# A nanobody against a Prochlorococcus nuclease, round by round

Our target was a nuclease from Prochlorococcus: MNKFFTKILILLASLFWFHSGVDAAEILQVTSSSVLLIGDHNRTYTVKLACTEITPDLEEESLKWLKKQLPRHTKVNLKPKGSVNGVLVAKVIPFDSEIDITEKYINEGLATNKC

Our starting binder was this nanobody: EVQLVESGGGLVQAGGSLRLSCAASGFSVSILDVDWYRQAPGKQRVVVASIYSSGDTEYSNSVKGRFTISRDNAKNTVYLQMNSLKPEDTAVYYCAALYLISIHRADWYWGQGTQVTVSS

Modelled complex:
């Protein structure tokens, strides 16, 4: 009896988890050193990296680096920090690394924290 | 309006082959980035193959060397040739098309999916 109820609870939790993960956000395009096109729930929208400043002379190198870190279809968590002119400003955390991409940027010497 | 219709799914024994089709209407497949996703029961939807408007292709590690994505512009259709199929390839397969309107805007179109079942 207890094993049956335990299996039901595990099954229900698994079903809930699957529904929550079906439409996880993913990278569709890296459009600049700090701007991303995101796919989420069959929709697209733009995200600007929160707290990330890159000087213009580092733009090309940073874009190339960011494309390598966030190839198209990379699954990400977004932690919203606000919006500017309708553009979501967020922290972006790839599922596999679980490290905020801005922290990796700073460690590469390509960006500074601007919050 | 872009519409995508998948076909070619079915039941196949392990080691077998299937060819999926994604027929598009509304836009030429030559200006779209087209992906094949798959979703196994209770799993997240994941990409397995991509063909870009440039003609460049990409594959997930799990299917590289076994699956081939291709495009026939005259038929306005994208194909997924699946060889050496394994039970873990069992999923609903979706084609999706991305039309990049600008650096900040895109339309994302999805088909209804086609079931692929690989028996041992």
């Amino acid at each position: 009896m207890n094993k049956f109820f335990t299996k039901i609870l595990i099954l229900l939790a698994s079903l809930f988890w699957f529904h929550s993960g079906v439409d996880a956000a993913e990278i569709l395009q890296v459009t600049s050193s700090s701007v991303l096109l995101i796919g989420d729930h069959n929709r697209t929208y733009t995200v600007k990296l929160a707290c990330t400043e890159i000087t213009p002379d580092l733009e090309e190198e940073s874009l190339k680096w960011l494309k390598k870190q966030l190839p198209r279809h990379t699954k990400v968590n977004l932690k919203p920090k606000g919006s500017v002119n309708g553009v979501l400003v967020a922290k972006v955390i790839p599922f596999d690394s679980e490290i905020d991409i801005t922290e990796k940027y700073i460690n590469e010497g390509l960006a500074t924290n601007k919050c | 309006e872009v519409q995508l219709v998948e076909s070619g799914g079915g039941l196949v024994q392990a080691g077998g082959s299937l060819r999926l089709s994604c027929a598009a209407s509304g836009f030429s497949v030559s200006i779209l980035d087209v992906d094949w996703y798959r979703q196994a029961p209770g799993k997240q939807r994941v990409v397995v193959a991509s063909i870009y408007s440039s003609g460049d292709t990409e594959y997930s590690n799990s299917v590289k060397g076994r699956f081939t994505i291709s495009r026939d512009n005259a038929k306005n259709t994208v194909y997924l040739q699946m060889n050496s199929l394994k039970p873990e390839d069992t999923a609903v397969y979706y084609c999706a098309a991305l039309y990049l309107i600008s650096i900040h805007r895109a339309d994302w179109y999805w088909g209804q999916g086609t079931q692929v079942t690989v028996s041992s």

Let's begin with the site, numbering each chain sequentially, with no antibody scheme. On one side stood the target's Arg72 and His73, met by the binder's Asp33, Asp35, Tyr37, Val47, Ser50 and Tyr52. On the other lay the target's strands, where the binder's CDR3 loop rested against Leu28 and Gln29 and made backbone hydrogen bonds to Thr44 and Thr46.

Each round changed the binder and compared the result with the incumbent, the best design up to that point. Every structure, gain and loss here was computed, and none was measured.

## Round 1

Think of aspartate 35 to serine as a large downgrade to predicted binding. In CDR1, Asp35 had hydrogen-bonded to the target's His73 and rested against it. With serine there, the binder could not be placed reliably on the target. Serine can form hydrogen bonds too, but it probably lacked the reach or charge that suited this histidine. The starting design stayed.

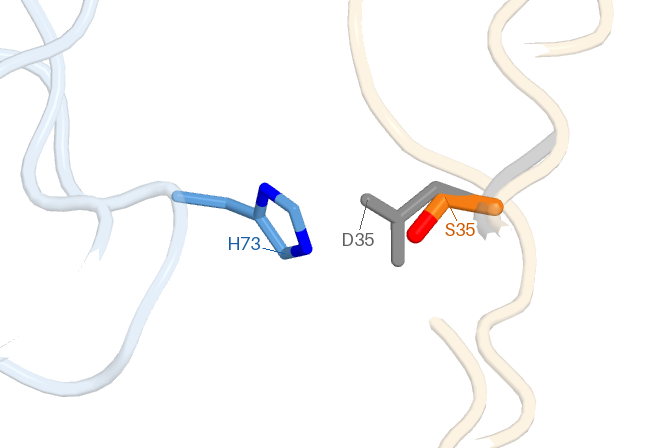
Aspartate 35 to serine is overlaid on the earlier pose beside the target's His73, with the old side chain gray, the new one orange and the target blue. The close-ups each come from a single predicted structure, whose polar contacts are dashed; some don't hold up in repeat predictions, and the text doesn't count them.

## Round 2

The model said that tyrosine 52 to phenylalanine greatly weakened the interface. Tyr52, in CDR2, had lain against the target's Arg72, whereas the variant had no dependable binding position. Notice that only a hydroxyl was removed. It may have suited the polar surroundings of the arginine, but the packing contact alone did not explain so large a loss. Tyrosine was kept.

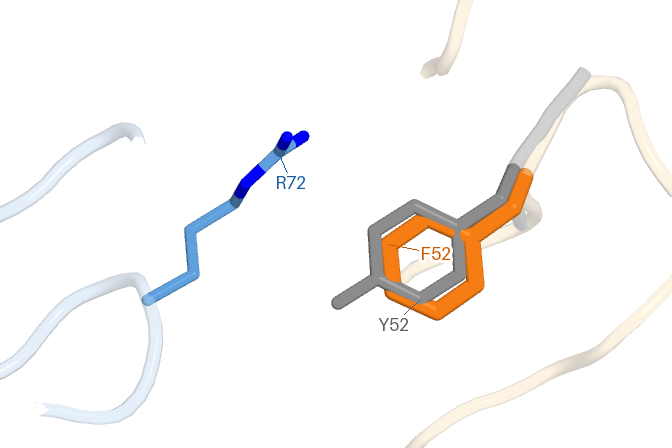
Tyrosine 52 to phenylalanine is overlaid on the earlier pose, beside the target's Arg72.

## Round 3

After serine 50 to asparagine, the binder was predicted to hold the target far more loosely than the incumbent did. Ser50, also in CDR2, had hydrogen-bonded to the target's His73, and no trustworthy complex emerged for the variant. Perhaps the longer amide could not fit where a small hydroxyl had. Serine stayed.

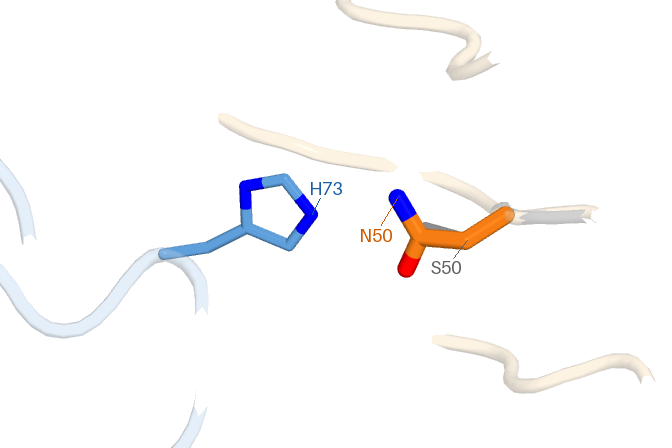
Serine 50 to asparagine is overlaid on the earlier pose, beside the target's His73.

## Round 4

In the histidine 104 to glycine variant, the modelled interaction was strengthened. His104, in CDR3, had made a backbone hydrogen bond to the target's Thr46. Glycine kept it and added a backbone bond to the target's Gln29, although the binder's Leu100 stopped packing against that glutamine. Glycine allows backbone angles that other residues resist, which may have let the loop settle against the strands. This variant became the incumbent.

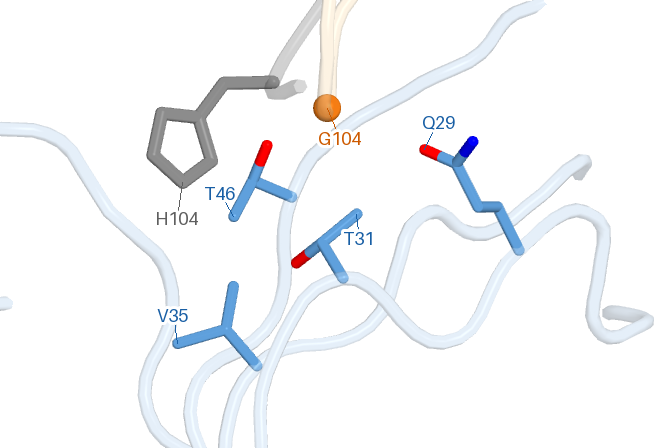
Histidine 104 to glycine is shown with the target's Gln29, Thr31, Val35 and Thr46.

## Round 5

The computed interaction made by the threonine 57 to isoleucine variant gained strength over the incumbent. Neither residue at this CDR2 position kept up any contact with the target, so the contacts did not explain the gain. An indirect effect on the loop's shape was one possibility. Ile57 was carried forward alongside Gly104.

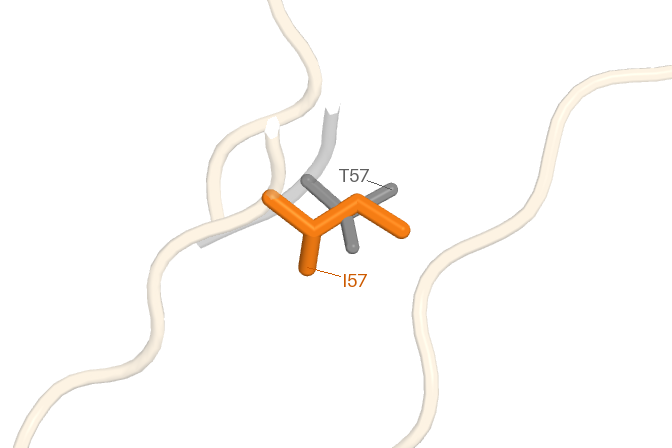
Threonine 57 to isoleucine is shown with no target residue near enough to draw.

## Round 6

With alanine 106 to asparagine and tryptophan 108 to phenylalanine together, engagement with the target was expected to fade sharply. In CDR3, Ala106 had made a backbone hydrogen bond to the target's Thr44, while Trp108 had spread across the target's Glu26, Leu28, Gly39, Asn42, Arg43 and Thr44. The variant found no convincing placement. A smaller ring might have covered too little, or asparagine might have crowded the strand, but this round could not separate them. Neither was kept.

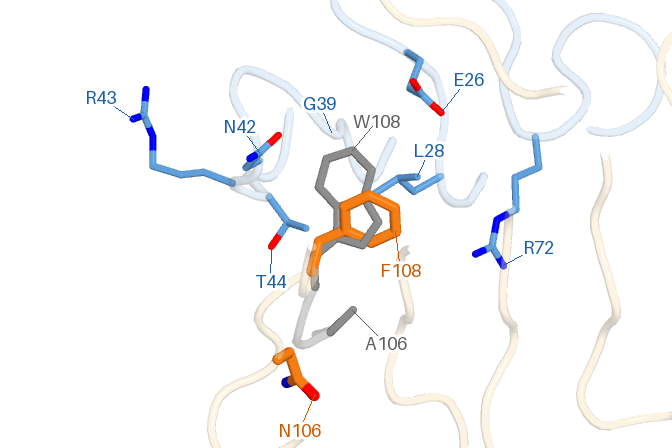
Alanine 106 to asparagine and tryptophan 108 to phenylalanine are overlaid on the earlier pose, with target residues including Leu28, Asn42 and Thr44.

## Round 7

Think of leucine 98 to glutamate, paired with alanine 106 to tryptophan, as a severe downgrade in the prediction. Leu98, in CDR3, had made a hydrophobic contact with the target's Leu28, and Ala106 had bonded to the target's Thr44. Afterwards the binder's position was uncertain. Burying a charge against leucine could have been costly, as could forcing a large ring into alanine's place. Both were dropped.

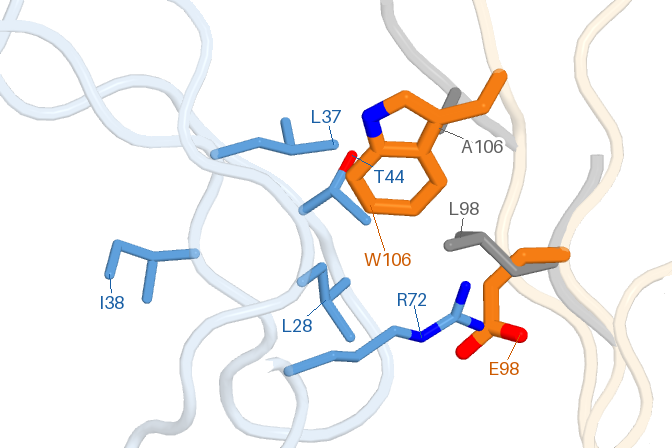
Leucine 98 to glutamate and alanine 106 to tryptophan are overlaid on the earlier pose, with target residues including Leu28, Leu37 and Thr44.

## Round 8

The model said that glutamate 58 to aspartate, together with leucine 100 to phenylalanine, strengthened the interface. Position 58, in CDR2, had no lasting target contact before or after. In CDR3, Leu100 had only grazed the target's Gln29 and Leu37, whereas Phe100 packed against its Gln29 and Arg72. That made the ring the likelier contributor, though the pair alone could not establish it. Both substitutions entered the incumbent.

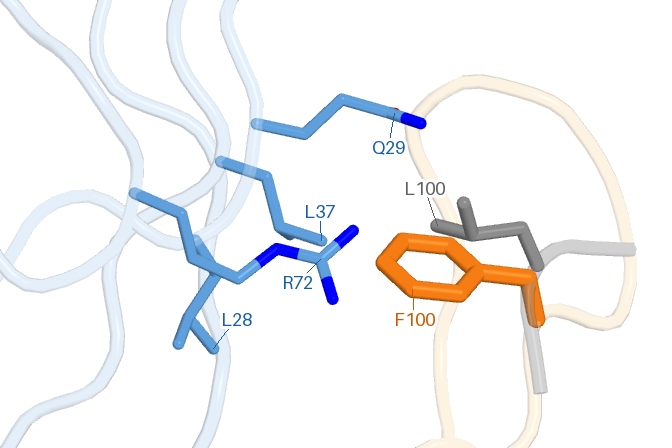
Leucine 100 to phenylalanine is shown with the target's Leu28, Gln29, Leu37 and Arg72.

## Round 9

After phenylalanine 100 to leucine, the binder was predicted to hold on more loosely than the incumbent. Packing against the target's Gln29 and Arg72 gave way to glancing contact with those residues and Leu37. Because the binder's Asp58 remained, this reversal isolated the value of phenylalanine, whose flat face plausibly suited the flat amide and guanidinium groups of glutamine and arginine. Phe100 stayed.

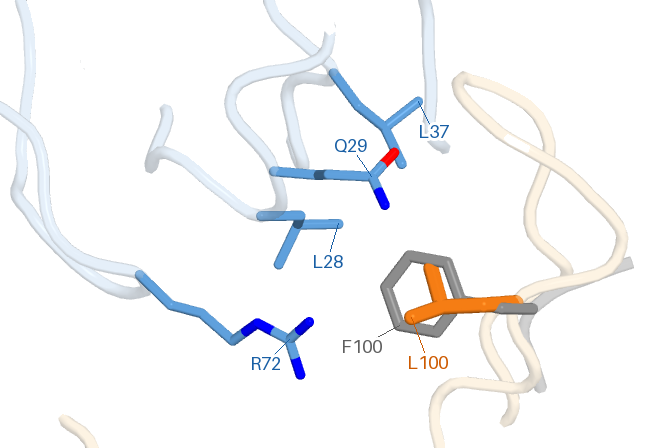
Phenylalanine 100 to leucine is shown with the target's Leu28, Gln29, Leu37 and Arg72.

## Round 10

In the phenylalanine 100 to asparagine variant, the computed interaction was greatly weakened. Asparagine traded the ring's packing for a hydrogen bond to the target's Gln29. Nearby, the target's Arg72 gained packing from the binder's Asp33 and a salt bridge from Asp35, while the binder's Gly104 switched its backbone bond from the target's Gln29 to Thr46. These new contacts apparently could not repay the loss of the aromatic surface, and the incumbent stood.

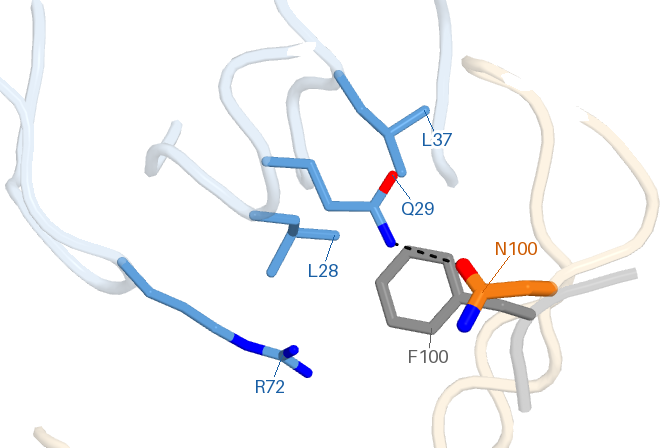
Phenylalanine 100 to asparagine is shown with the target's Leu28, Gln29, Leu37 and Arg72.

## Round 11

With aspartate 35 to leucine and alanine 106 to leucine, the modelled interaction lost a great deal of strength against the incumbent. The original residues had hydrogen-bonded to the target's His73 and Thr44, respectively, and the variant gave no reliable complex. Leucine's side chain could not replace aspartate's hydrogen bond, and it may have been too bulky at 106. The blame could not be divided, and neither substitution was kept.

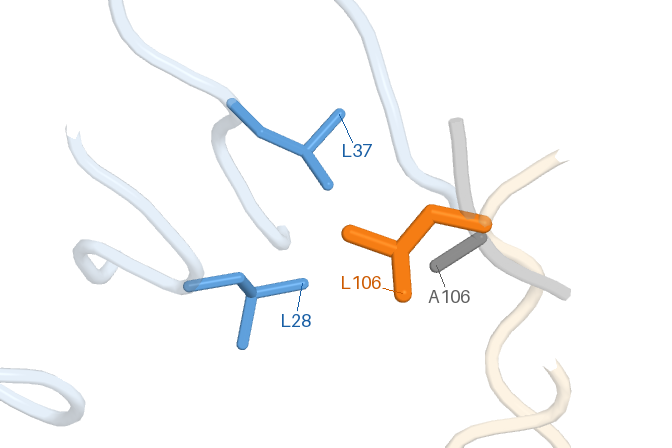
Alanine 106 to leucine is overlaid on the earlier pose, beside the target's Leu28 and Leu37.

## Round 12

The tryptophan 108 to glutamate variant's engagement was expected to fade steeply. Tryptophan had covered a broad patch around the target's Leu28 and Gly39, but glutamate merely brushed the target's Asn42, Arg43 and Thr44. The binder's Trp110 gained a hydrogen bond to that same Asn42, without rescuing the design. Lost coverage was the likely cost, perhaps compounded by a negative charge near the target's Glu26. Trp108 stayed.

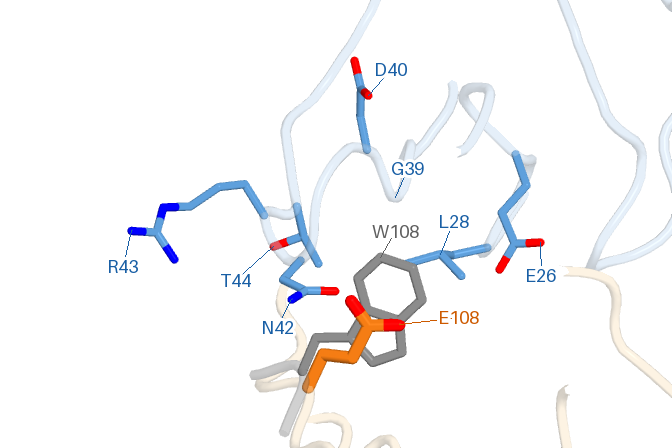
Tryptophan 108 to glutamate is shown with target residues including Glu26, Leu28, Asn42, Arg43 and Thr44.

## Round 13

Think of aspartate 33 to tryptophan as a major downgrade to predicted binding. Asp33, in CDR1, had formed a salt bridge with the target's Arg72. The variant sat differently on the target, with tryptophan hydrogen-bonding to the backbone of the target's Leu78 and packing against Leu78 and Pro80. Losing the charge pair, adding bulk, or both may have dislodged the original arrangement. Aspartate was retained.

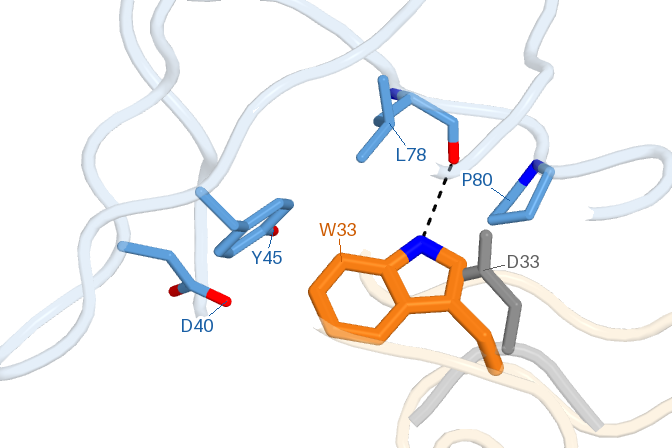
Aspartate 33 to tryptophan is shown with the old binder overlaid on the new pose, near the target's Asp40, Tyr45, Leu78 and Pro80.

## Round 14

The model said that phenylalanine 100 to methionine weakened the interface. Methionine still lay against the target's Gln29, but it packed against the target's Leu37 in place of Arg72. A flexible hydrophobic chain could therefore find contacts here, yet it seemed a poorer partner for the arginine than a ring. The incumbent was unchanged.

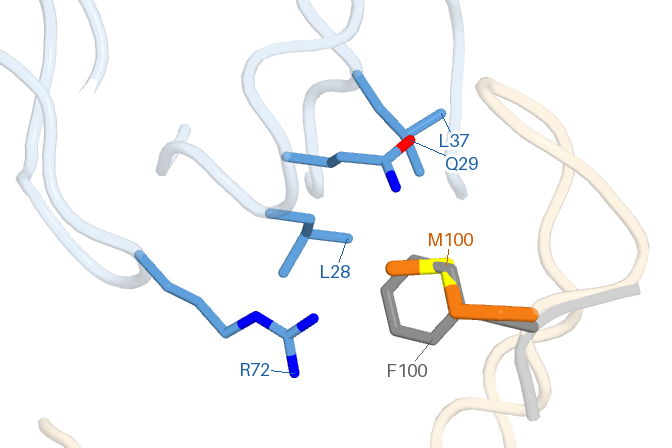
Phenylalanine 100 to methionine is shown with the target's Leu28, Gln29, Leu37 and Arg72.

## Round 15

After phenylalanine 100 to isoleucine, the binder's predicted grip was looser than the incumbent's. The branched side chain only skimmed the target's Gln29 and Arg72, where the ring had packed. Put this beside leucine, methionine and asparagine, and a reasonable reading was that hydrophobic bulk helped, while a flat aromatic face helped more. Phe100 remained.

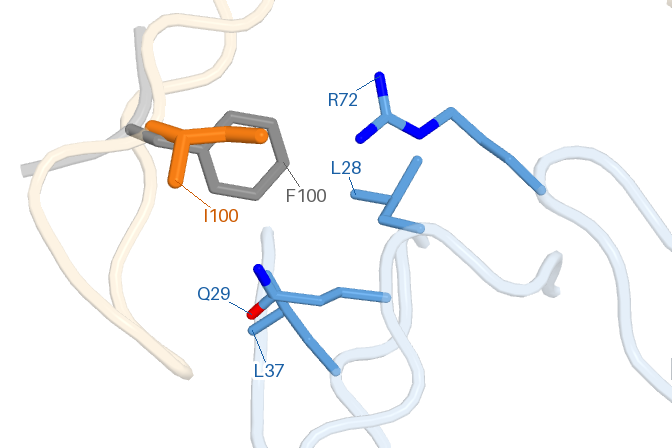
Phenylalanine 100 to isoleucine is shown with the target's Leu28, Gln29, Leu37 and Arg72.

## Round 16

In the leucine 98 to tyrosine variant, the modelled interaction was severely weakened. Leucine had nestled against the target's Leu28, and with tyrosine no clear binding arrangement emerged. The larger ring and its hydroxyl may have overfilled a snug hydrophobic space. Leu98 was kept.

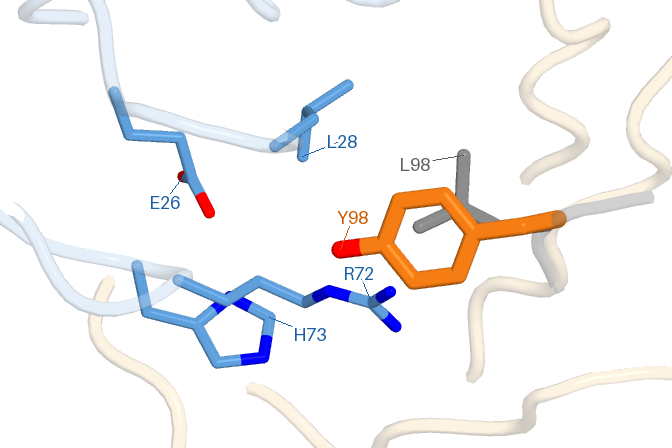
Leucine 98 to tyrosine is overlaid on the earlier pose, with the target's Glu26, Leu28, Arg72 and His73.

## Round 17

The computed interaction made by the alanine 106 to glycine variant lost strength against the incumbent. The backbone bond to the target's Thr44 survived. However, the binder's Phe100 shifted from the target's Arg72 to its Leu37, and the binder's Asp33 gained packing against the arginine. Removing the methyl group may have loosened CDR3 or left a gap that let the ring drift. Alanine stayed.

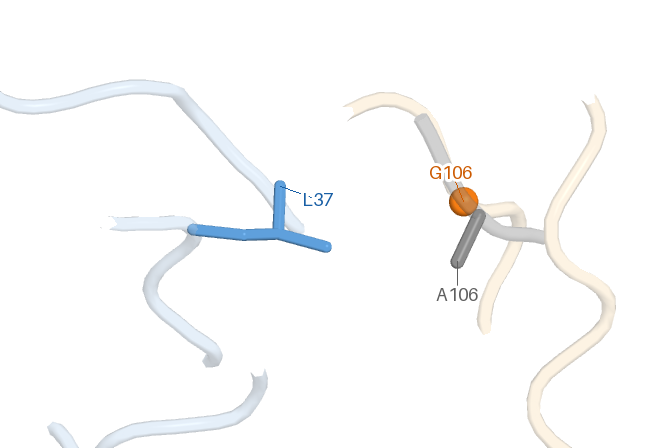
Alanine 106 to glycine is shown beside the target's Leu37.

## Round 18

The alanine 106 to tyrosine variant's engagement was expected to fall away sharply. Where alanine had supported a backbone bond to the target's Thr44, tyrosine left the binder without a credible placement. Crowding was a plausible cause, and it also fitted the paired substitutions that put asparagine, tryptophan or leucine here. The incumbent held.

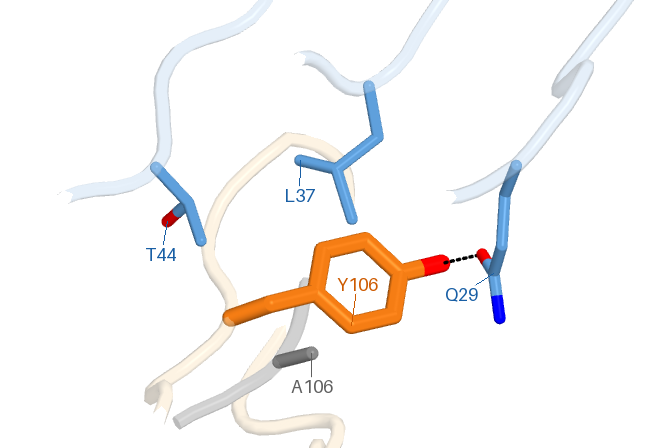
Alanine 106 to tyrosine is overlaid on the earlier pose, with the target's Gln29, Leu37 and Thr44.

## What this target wanted

The best design overall was the one from round 8: EVQLVESGGGLVQAGGSLRLSCAASGFSVSILDVDWYRQAPGKQRVVVASIYSSGDIDYSNSVKGRFTISRDNAKNTVYLQMNSLKPEDTAVYYCAALYFISIGRADWYWGQGTQVTVSS

It carried histidine 104 to glycine, threonine 57 to isoleucine, glutamate 58 to aspartate and leucine 100 to phenylalanine. Its interface was modelled with confidence, and its predicted binding was far better than that of the start.

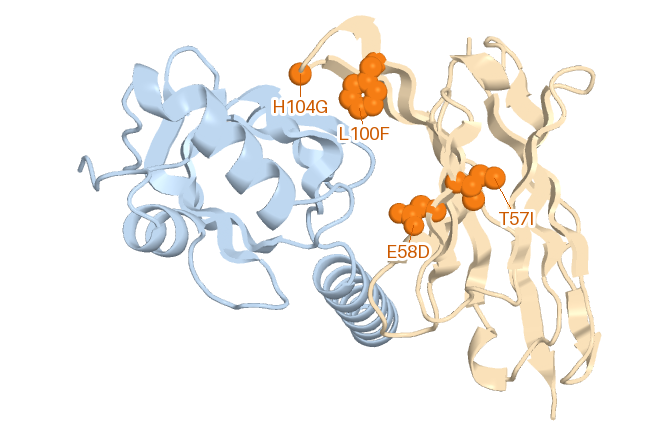
The whole final complex is shown with the target pale blue, the binder pale orange and the side chains that differ from the start as orange spheres.

So what did the predictions favor? Facing the target's Arg72 and His73, they favored aspartates at binder positions 33 and 35. They also favored Ser50 and Tyr52 in the starting design, although neither kept a steady contact in the final one. The framework contributed through Tyr37, Gln44, Arg45, Val47 and Trp110, and CDR3's Ile103 met the target's Thr31, but none of these was varied.

Along the target's strands, the predictions favored a closely fitted CDR3: leucine at 98, an aromatic face at 100, glycine at 104, alanine at 106 and the broad ring of tryptophan at 108. Ile57 helped for reasons the contacts did not reveal, and Asp58 was never tested alone.

What they disfavored was giving up those acidic contacts, swapping aromatic packing for smaller polar groups, or adding bulk at 98 and 106. At 106, even removing a methyl group carried a predicted cost, so the preference there was for a side chain that was small but still present.